# Design review: a minibinder for a Triticinae E3 ubiquitin protein ligase

The target is an E3 ubiquitin protein ligase from Triticinae, possibly a single domain of it.

Target sequence: MYHDSKSDRRKDNLESSLTIHHLTEEENNLEANYDKLVEDVHQLFNAQEDRMVDFSYLQAKMQNVHVSDSVVSDMKAEMGKKDAEIFKLQEKYKVLMNLTQSQGTCIRNLKFNHLKEKEVLSTSTRNLQFQ

Starting binder sequence: SKEELDEKRKQIIIKNIQFTAKLAKNMLKVIKESEDDLDSEETKEKMKTLREIIKIGTDVEKLSKLSKKEAAKLLNELSQALVKAL

The predicted pose of the binder on its target:
């Protein structure tokens, strides 16, 4: 009788552990996607920085050289293109940052819930040992 | 208590699916306001993808019927589709 009761409880704990493993695999996929989003954020930030550097270079070149009106007009057009690119990158960055933050919160909440389930299973196993 | 934890996990994921659809709405507005040529095939495909994300992520009835596993897969798919449409 006691062996059957302990065996049944250990069997239930094993099934719970297998369910946790399955859930962890899907959450590992979510975390891998989050890590990719973090990399994408860094790439967009670097692209934005590069365009800002391009803009500053053109601006400084215009200030340091006496140039014809046609050259100034061409440089101003190129600076306008860089501004438009910076604006588009900034808007994409906002969306990607918000997505990344939302997924980071999701992952943290899922990890907290998994830790609570693991704690419950550990308590159940200890109780079986002292019966 | 396991059913309660699974339901909480599902609701966490669904909330993030719905937020992803909100971000897709924001990006659709940005495209409409900032692109000079909305008829290009690249822009048309981005807008189509964003509309699909919005449709899926705002269908509360279908989202409520998902399992936790299905919701996690859907969140990954929608987030990846949103990144491709940026």
């Amino acid at each position: 009788m006691y062996h059957d009761s302990k065996s049944d409880r250990r069997k239930d704990n094993l099934e719970s552990s297998l369910t946790i493993h399955h859930l962890t695999e899907e959450e590992n996929n979510l975390e891998a996607n989050y890590d990719k989003l973090v990399e994408d954020v860094h790439q967009l930030f670097n692209a934005q920085e590069d365009r800002m550097v391009d803009f500053s270079y053109l601006q400084a070149k215009m200030q340091n050289v006496h140039v014809s009106d046609s050259v100034v007009s061409d440089m101003k057009a190129e600076m306008g293109k860089k501004d438009a690119e910076i604006f588009k990158l900034q808007e994409k960055y906002k969306v990607l940052m918000n997505l990344t933050q939302s997924q980071g919160t999701c992952i943290r909440n899922l990890k907290f819930n998994h830790l609570k389930e693991k704690e419950v299973l550990s308590t159940s196993t200890r109780n079986l040992q002292f019966q | 208590s396991k059913e309660e934890l699974d339901e909480k996990r599902k609701q966490i994921i669904i909330k993030n699916i719905q937020f992803t659809a909100k971000l897709a709405k924001n990006m659709l507005k940005v495209i409409k306001e900032s692109e000079d040529d909305l008829d290009s095939e690249e822009t048309k495909e981005k807008m189509k993808t964003l509309r699909e994300i919005i449709k899926i992520g705002t269908d509360v009835e279908k989202l409520s019927k998902l399992s936790k596993k299905e919701a996690a897969k859907l969140l990954n798919e929608l987030s990846q589709a949103l990144v491709k449409a940026l």

All structures and changes in binding described here come from computation, and none has been measured.

## The first helix and the binder's C-terminus

In the R9N + N16Q mutant, predicted recognition of the target is better. Both edits lie in the binder's first helix. Arg9 forms a salt bridge with target Glu117; the shorter Asn9 gives that up, stays against target Leu110 and hydrogen-bonds to Asn113 and His114. Gln16 keeps Asn16's hydrogen bond to target Ser102 and its contact with Cys106, while fitting more closely against the serine. Neutral amides seem to suit this partly polar surface, though neither edit can be credited alone. This mutant becomes the current lead.

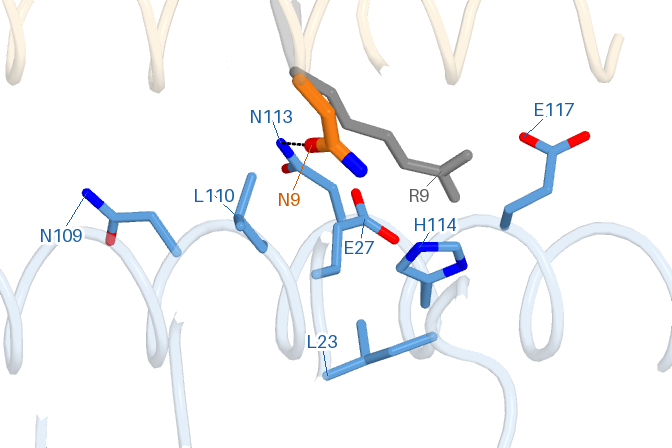
R9N near target Leu110, Asn113, His114 and Glu117, with the old side chain in gray, the new one in orange and target residues in blue. Each close-up shows one of several predicted models, with close polar atoms joined by dashes; the text follows the consensus of the predictions, so the two can differ.

A72I + L86E is expected to weaken the complex with the target. In the fourth helix, Ile72 touches target Glu26 just as alanine does. At the binder's C-terminus, Glu86 retains the backbone hydrogen bond to target Lys92 but loses leucine's contacts with Val95 and Leu96. Removing a hydrophobic partner from that patch is a plausible cause, although the edits are not separated. The lead stands.

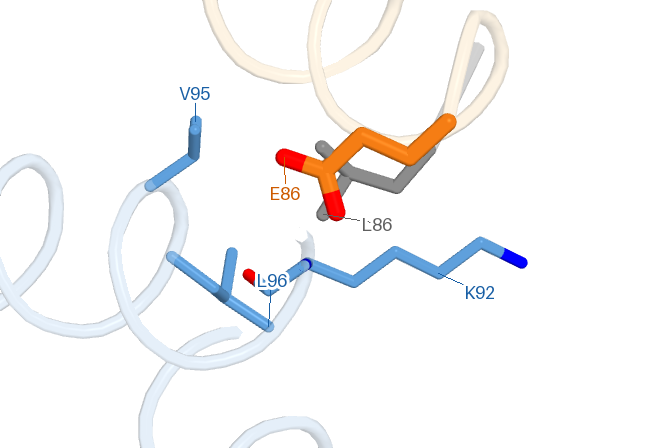
L86E beside target Lys92, Val95 and Leu96.

It would seem that S34D + E35P leaves predicted affinity about where it was. Where the binder's first helix runs into a loop, Asp34 replaces serine's contacts with target Phe87 and Lys88 with a salt bridge to that lysine. Pro35 loses the bridge that Glu35 makes to the same residue. The charge pair simply moves, which may explain the even result, and the edits are not kept.

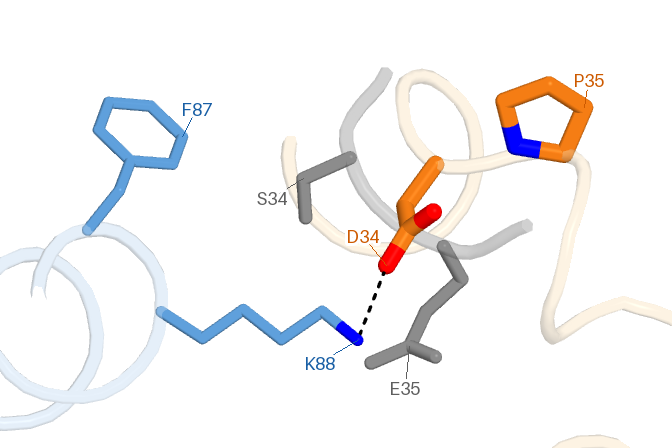
S34D + E35P near target Phe87 and Lys88.

In the L5E mutant, modelled recognition is essentially intact. Early in the first helix, Leu5 rests against target Asn113 and His114, whereas Glu5 lies against target Glu117. The like charges carry no evident penalty, perhaps because the edge of an interface leaves room for water to screen them. The current lead keeps Leu5.

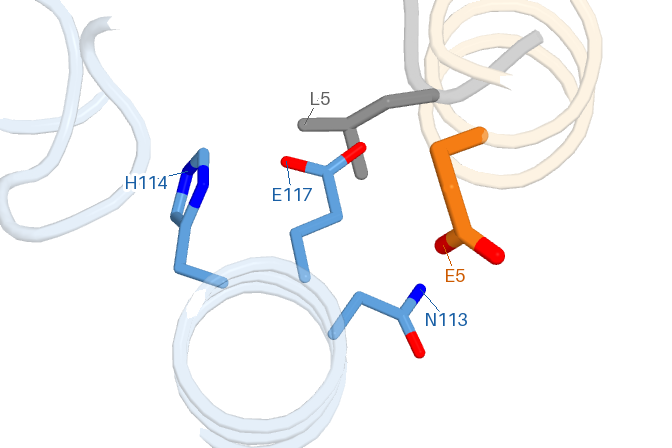
L5E with target Asn113, His114 and Glu117.

S34Y is expected to leave the complex about as stable as the current lead's. At the end of the first helix, Tyr34 meets target Phe87 but drops serine's contact with Lys88. Aromatic rings often pair well, yet this pairing brings no clear gain and is not adopted.

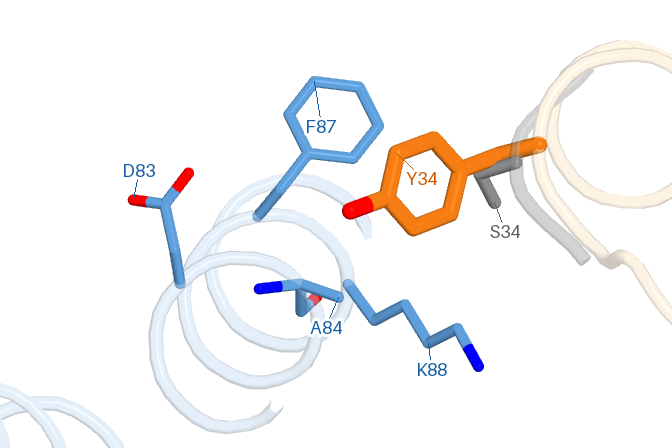
S34Y beside target Phe87 and Lys88.

K8A + K73Q appears to leave computed affinity where it was. In the first helix, Lys8 leans on target Asn113 and sits near the like charge of Lys116; Ala8 removes that repulsion but only grazes Asn113. In the fourth helix, Gln73 loses lysine's faint contact with target Glu26. The changes may be minor or may cancel, and both lysines stay.

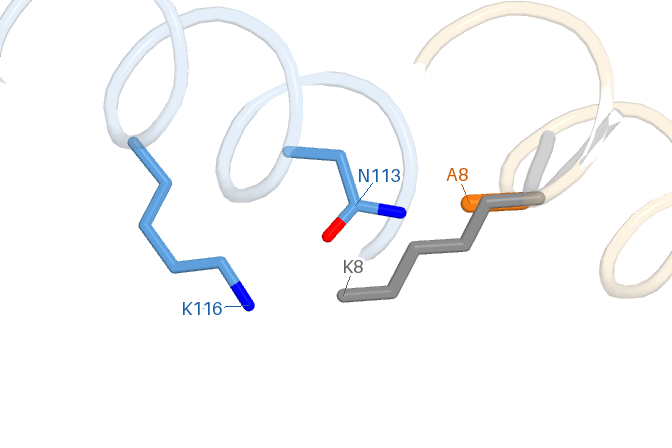
K8A near target Asn113 and Lys116.

## Around target Glu26, Glu27 and the Ser102 to His114 stretch

In the K68S mutant, predicted recognition holds steady. Lys68, in the binder's fourth helix, forms a salt bridge with target Glu27, while Ser68 has no lasting contact. Exposed salt bridges often contribute little because water competes for both charges, and that may apply here. The lead is unchanged.

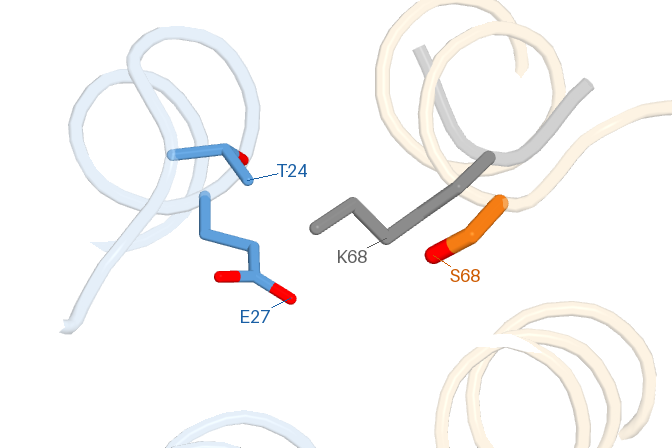
K68S with target Thr24 and Glu27.

A72Y is expected to leave the strength of the complex much the same. In the fourth helix, Ala72 touches target Glu26. Tyr72 also reaches the target's Leu23, Glu27 and Leu110, and hydrogen-bonds to Glu27. There is evidently room for a ring, but the contacts do not explain why the wider footprint earns nothing. Ala72 stays.

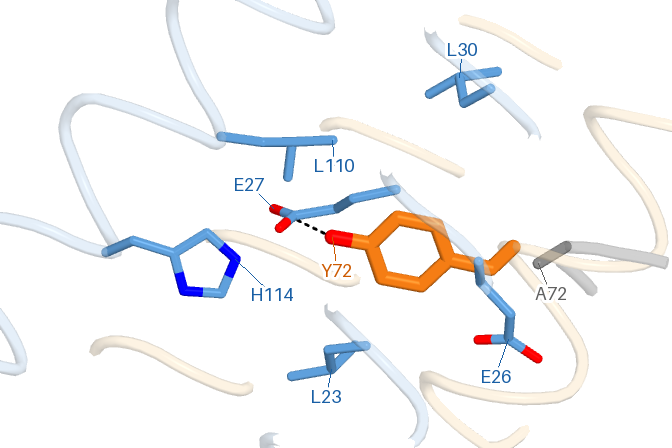
A72Y among target Leu23, Glu26, Glu27 and Leu110.

It would seem that N9Y + I12Y leaves predicted affinity far lower. In the current lead's first helix, Asn9 hydrogen-bonds to target Asn113 and His114, and Ile12 nestles against Cys106, Asn109 and Leu110. The mutant cannot be placed reliably on the target, so its contacts are unknown. Large rings on neighbouring turns may overcrowd a close-fitting surface, but either one could be responsible. Both edits are dropped.

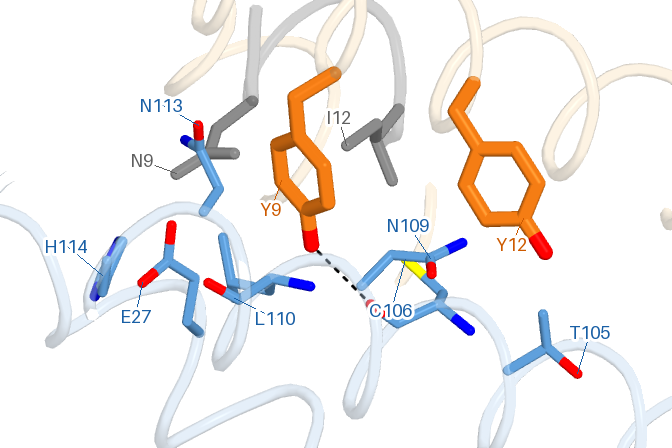
N9Y + I12Y near target Cys106, Asn109, Leu110, Asn113 and His114.

In the K8M + Q16M mutant, computed recognition is poorer. Like Ala8 earlier, Met8 sheds the like charge near target Lys116 and only brushes Asn113. Further along the first helix, Met16 lies against target Ser102 and Gln103, but loses glutamine's hydrogen bond to Ser102 and its contact with Cys106. Since the mutant carrying K8A is tolerated, position 16 is the likelier cause, though this remains an inference. The lead stands.

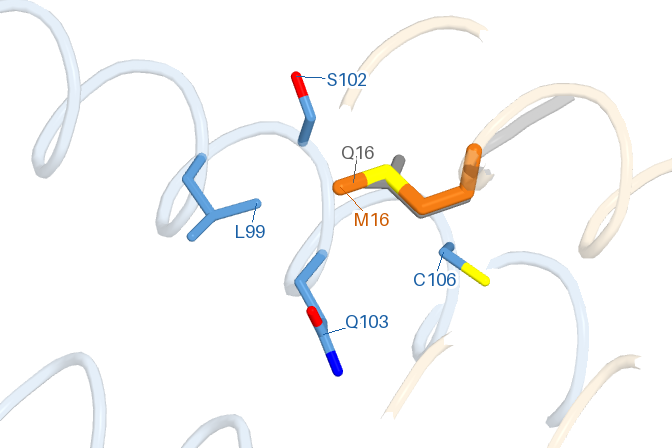
Q16M beside target Ser102, Gln103 and Cys106.

K69D is expected to leave the complex largely unchanged. In the fourth helix, Lys69 rests against target Glu26. Asp69 keeps that contact and hydrogen-bonds to Thr24 in a target loop, but brings a negative charge close to Glu27. The new bond may offset the repulsion. Lys69 is retained.

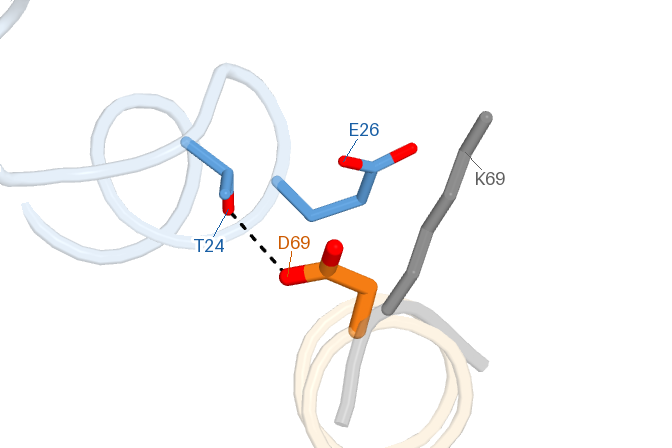
K69D with target Thr24 and Glu26.

## The target's Phe87 to Leu99 stretch and the fourth helix

S34Q seems to leave modelled affinity where it was. Like tyrosine, Gln34 touches target Phe87 and lets go of Lys88. Small, acidic, aromatic and amide side chains all give similar results at this end of the first helix, suggesting that it bears little of the load. Ser34 stays.

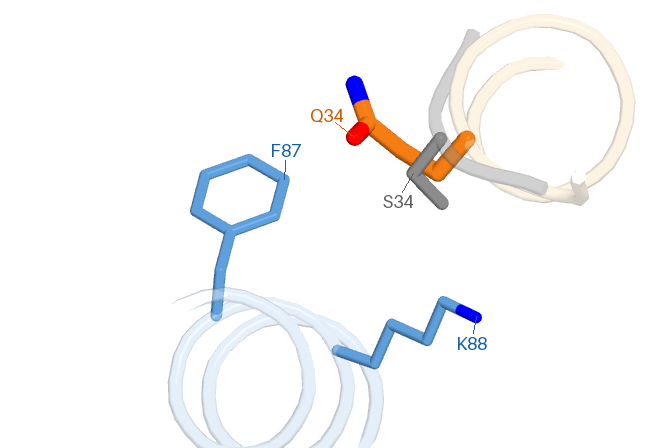
S34Q near target Phe87 and Lys88.

In the A72I + Q80N mutant, predicted recognition is about the same. Both edits are in the fourth helix: Ile72 touches target Glu27 as well as Glu26, and Asn80 skims target Asn33 as lightly as glutamine does. Neither is kept. The tolerance of Ile72 here strengthens the suspicion that L86E causes the loss in A72I + L86E.

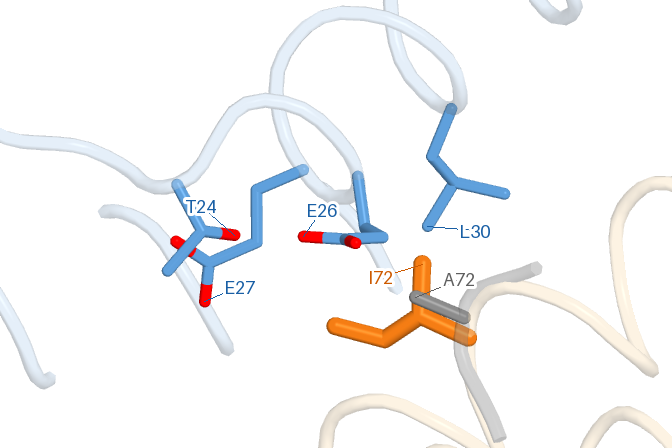
A72I with target Thr24, Glu26, Glu27 and Leu30.

L82F is expected to strengthen the complex with the target. Late in the fourth helix, Leu82 hardly reaches target Val95 and Leu99, while Phe82 settles against both. Binder Thr20 also gains contact with Leu99, although binder Ser79 loses it and binder Leu86 slips off Val95. This single edit isolates the gain, which probably comes from the larger ring filling a gap over a hydrophobic patch. The mutant becomes the current lead.

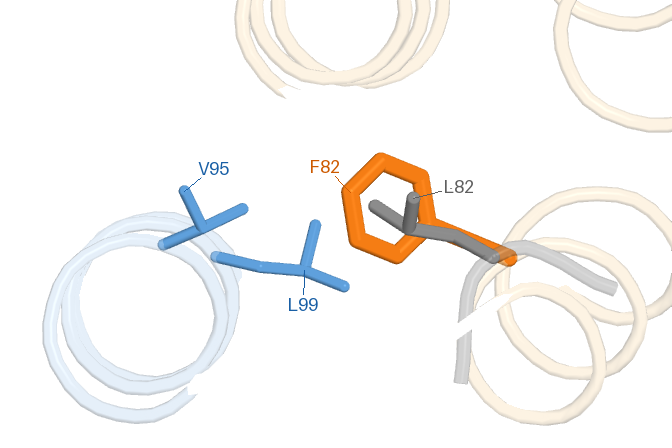
L82F beside target Val95 and Leu99.

## Polar and charged contacts along both helices

It would seem that E4K + Q80D leaves predicted affinity about level with the current lead's. Position 4, in the first helix, has no stable target contact with either charge. In the fourth helix, Asp80 turns glutamine's glancing contact with target Asn33 into a hydrogen bond and adds a salt bridge to target Lys36. The chemistry is complementary, yet the contacts do not explain the lack of benefit. The mutant is set aside.

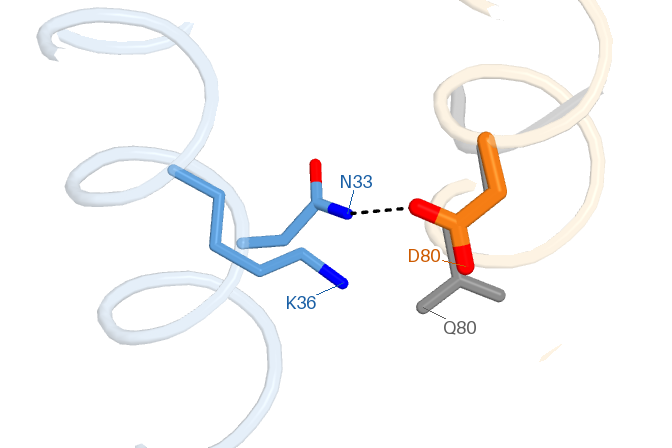
Q80D with target Asn33 and Lys36.

In the N9H + E35W mutant, modelled recognition is poorer. In the first helix, His9 loses asparagine's hydrogen bond to target Asn113, bonding instead to Glu27 and the backbone of Leu110. In the loop, Trp35 lies across target Phe87 and Lys88, where Glu35 has only a faint contact with the lysine. Binder Asp36 and Asp37 also gain salt bridges to target Lys88. Both mutants with a ring at position 9 lose ground, hinting at a poor fit there, but each carries another edit. The lead stands.

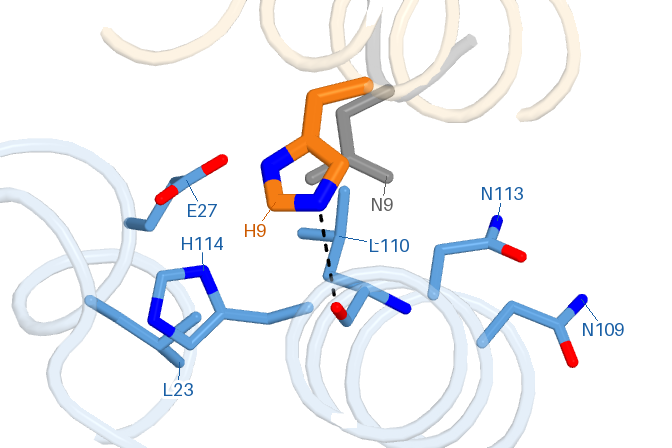
N9H near target Glu27, Leu110 and Asn113.

K69E is expected to weaken the complex. In the current lead's fourth helix, Lys69 forms a salt bridge with target Glu26; Glu69 loses it and makes only marginal contact with Thr24 and Glu26. Charge alone is an incomplete explanation, since K69D is tolerated on the earlier lead. Glutamate may fare worse because it lacks aspartate's compensating hydrogen bond to target Thr24, or because the lead differs. Lys69 stays.

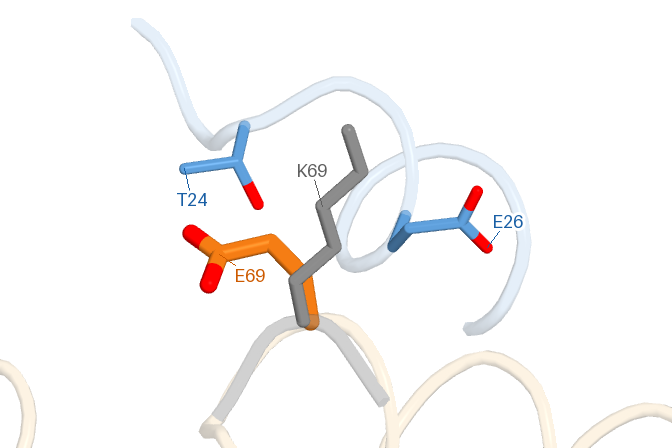
K69E beside target Thr24 and Glu26.

A72S appears to leave computed affinity where it was. In this lead, Ala72 touches target Glu26 and Leu30, while Ser72 keeps only Glu26. Together with the isoleucine and tyrosine mutants, this suggests a fourth-helix position that is permissive about both size and polarity. The edit is not adopted.

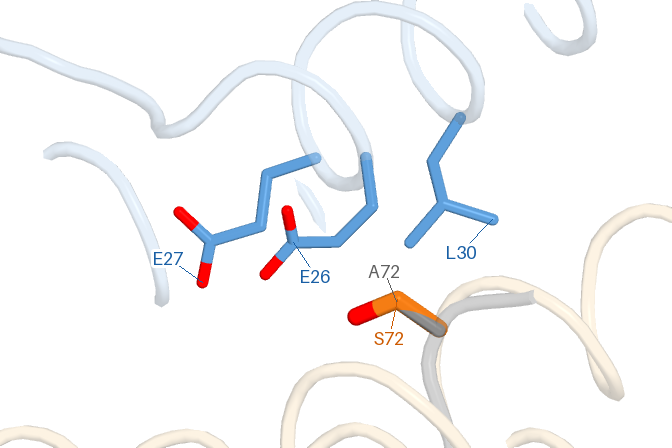
A72S with target Glu26, Glu27 and Leu30.

In the V30K + Q80D mutant, predicted recognition is better. In the first helix, Val30 merely rests against target Glu91, whereas Lys30 answers its charge with a salt bridge. Asp80 again hydrogen-bonds to target Asn33 and pairs with Lys36. Elsewhere, binder Asn9 and Lys68 gain hydrogen bonds to target Glu27 and Thr24, respectively, while binder Ile13, Thr20 and Met27 lose some nonpolar contact. Q80D gives no gain alongside E4K, which points toward Lys30 or the combination, but V30K is never tested alone. Both edits are carried forward.

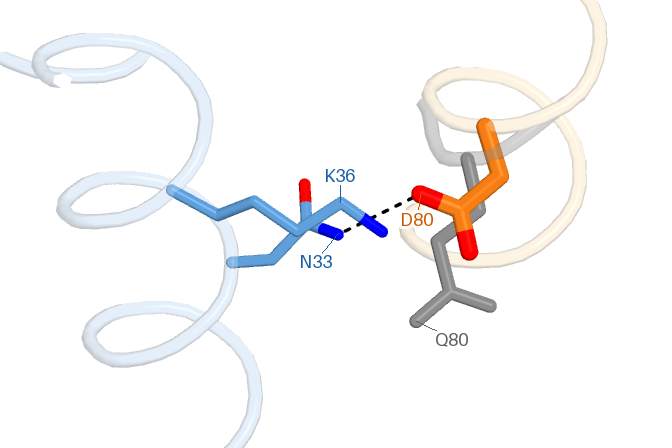
Q80D near target Asn33 and Lys36.

## The whole interface

The best design overall carries R9N + N16Q + V30K + Q80D + L82F. It is predicted to bind far better than the starting design, and its interface is modelled with confidence.

Final binder sequence: SKEELDEKNKQIIIKQIQFTAKLAKNMLKKIKESEDDLDSEETKEKMKTLREIIKIGTDVEKLSKLSKKEAAKLLNELSDAFVKAL

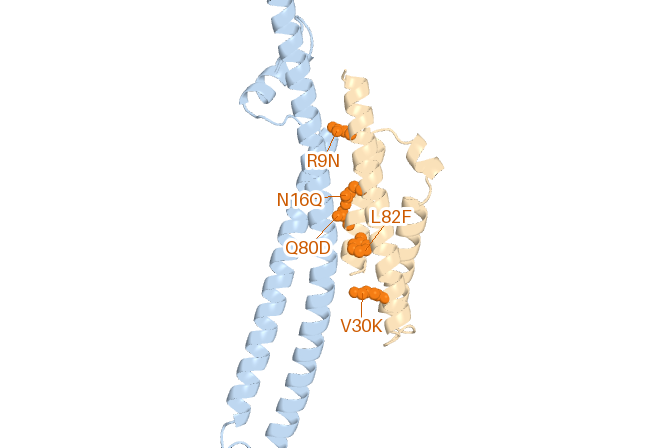
The whole final complex, with the target in pale blue, the binder in pale orange and side chains that differ from the start as orange spheres.

The predictions favor hydrophobic cover for the target's Val95, Leu96 and Leu99. Phenylalanine at binder position 82 has the clearest support, with binder Leu23 and Leu86 flanking the patch. Along the target's Ser102 to His114 stretch, they favor amides at binder positions 9 and 16, able to hydrogen-bond to target Asn113 and Ser102, with binder Ile12 between them against target Cys106 and Leu110. Binder Ile13, Leu75 and Asn76 lie against target Leu30, and binder Ser79 bonds to target Gln103, though none of these is varied.

Around those contacts, the predictions favor matched charges: binder Lys30 opposite target Glu91, together with binder Asp80 opposite target Lys36 and Asn33. Binder Lys69 is worth keeping by target Glu26. Binder positions 5, 34, 68 and 72 accept substitutions with little predicted effect, so extra contacts there need not bring a gain.

The predictions argue against glutamate at binder position 69. Less directly, because the evidence comes from paired edits, they also disfavor rings at positions 9 and 12, losing the hydrogen-bonding amide at 16, and replacing the hydrophobic side chain at 86 with an acid.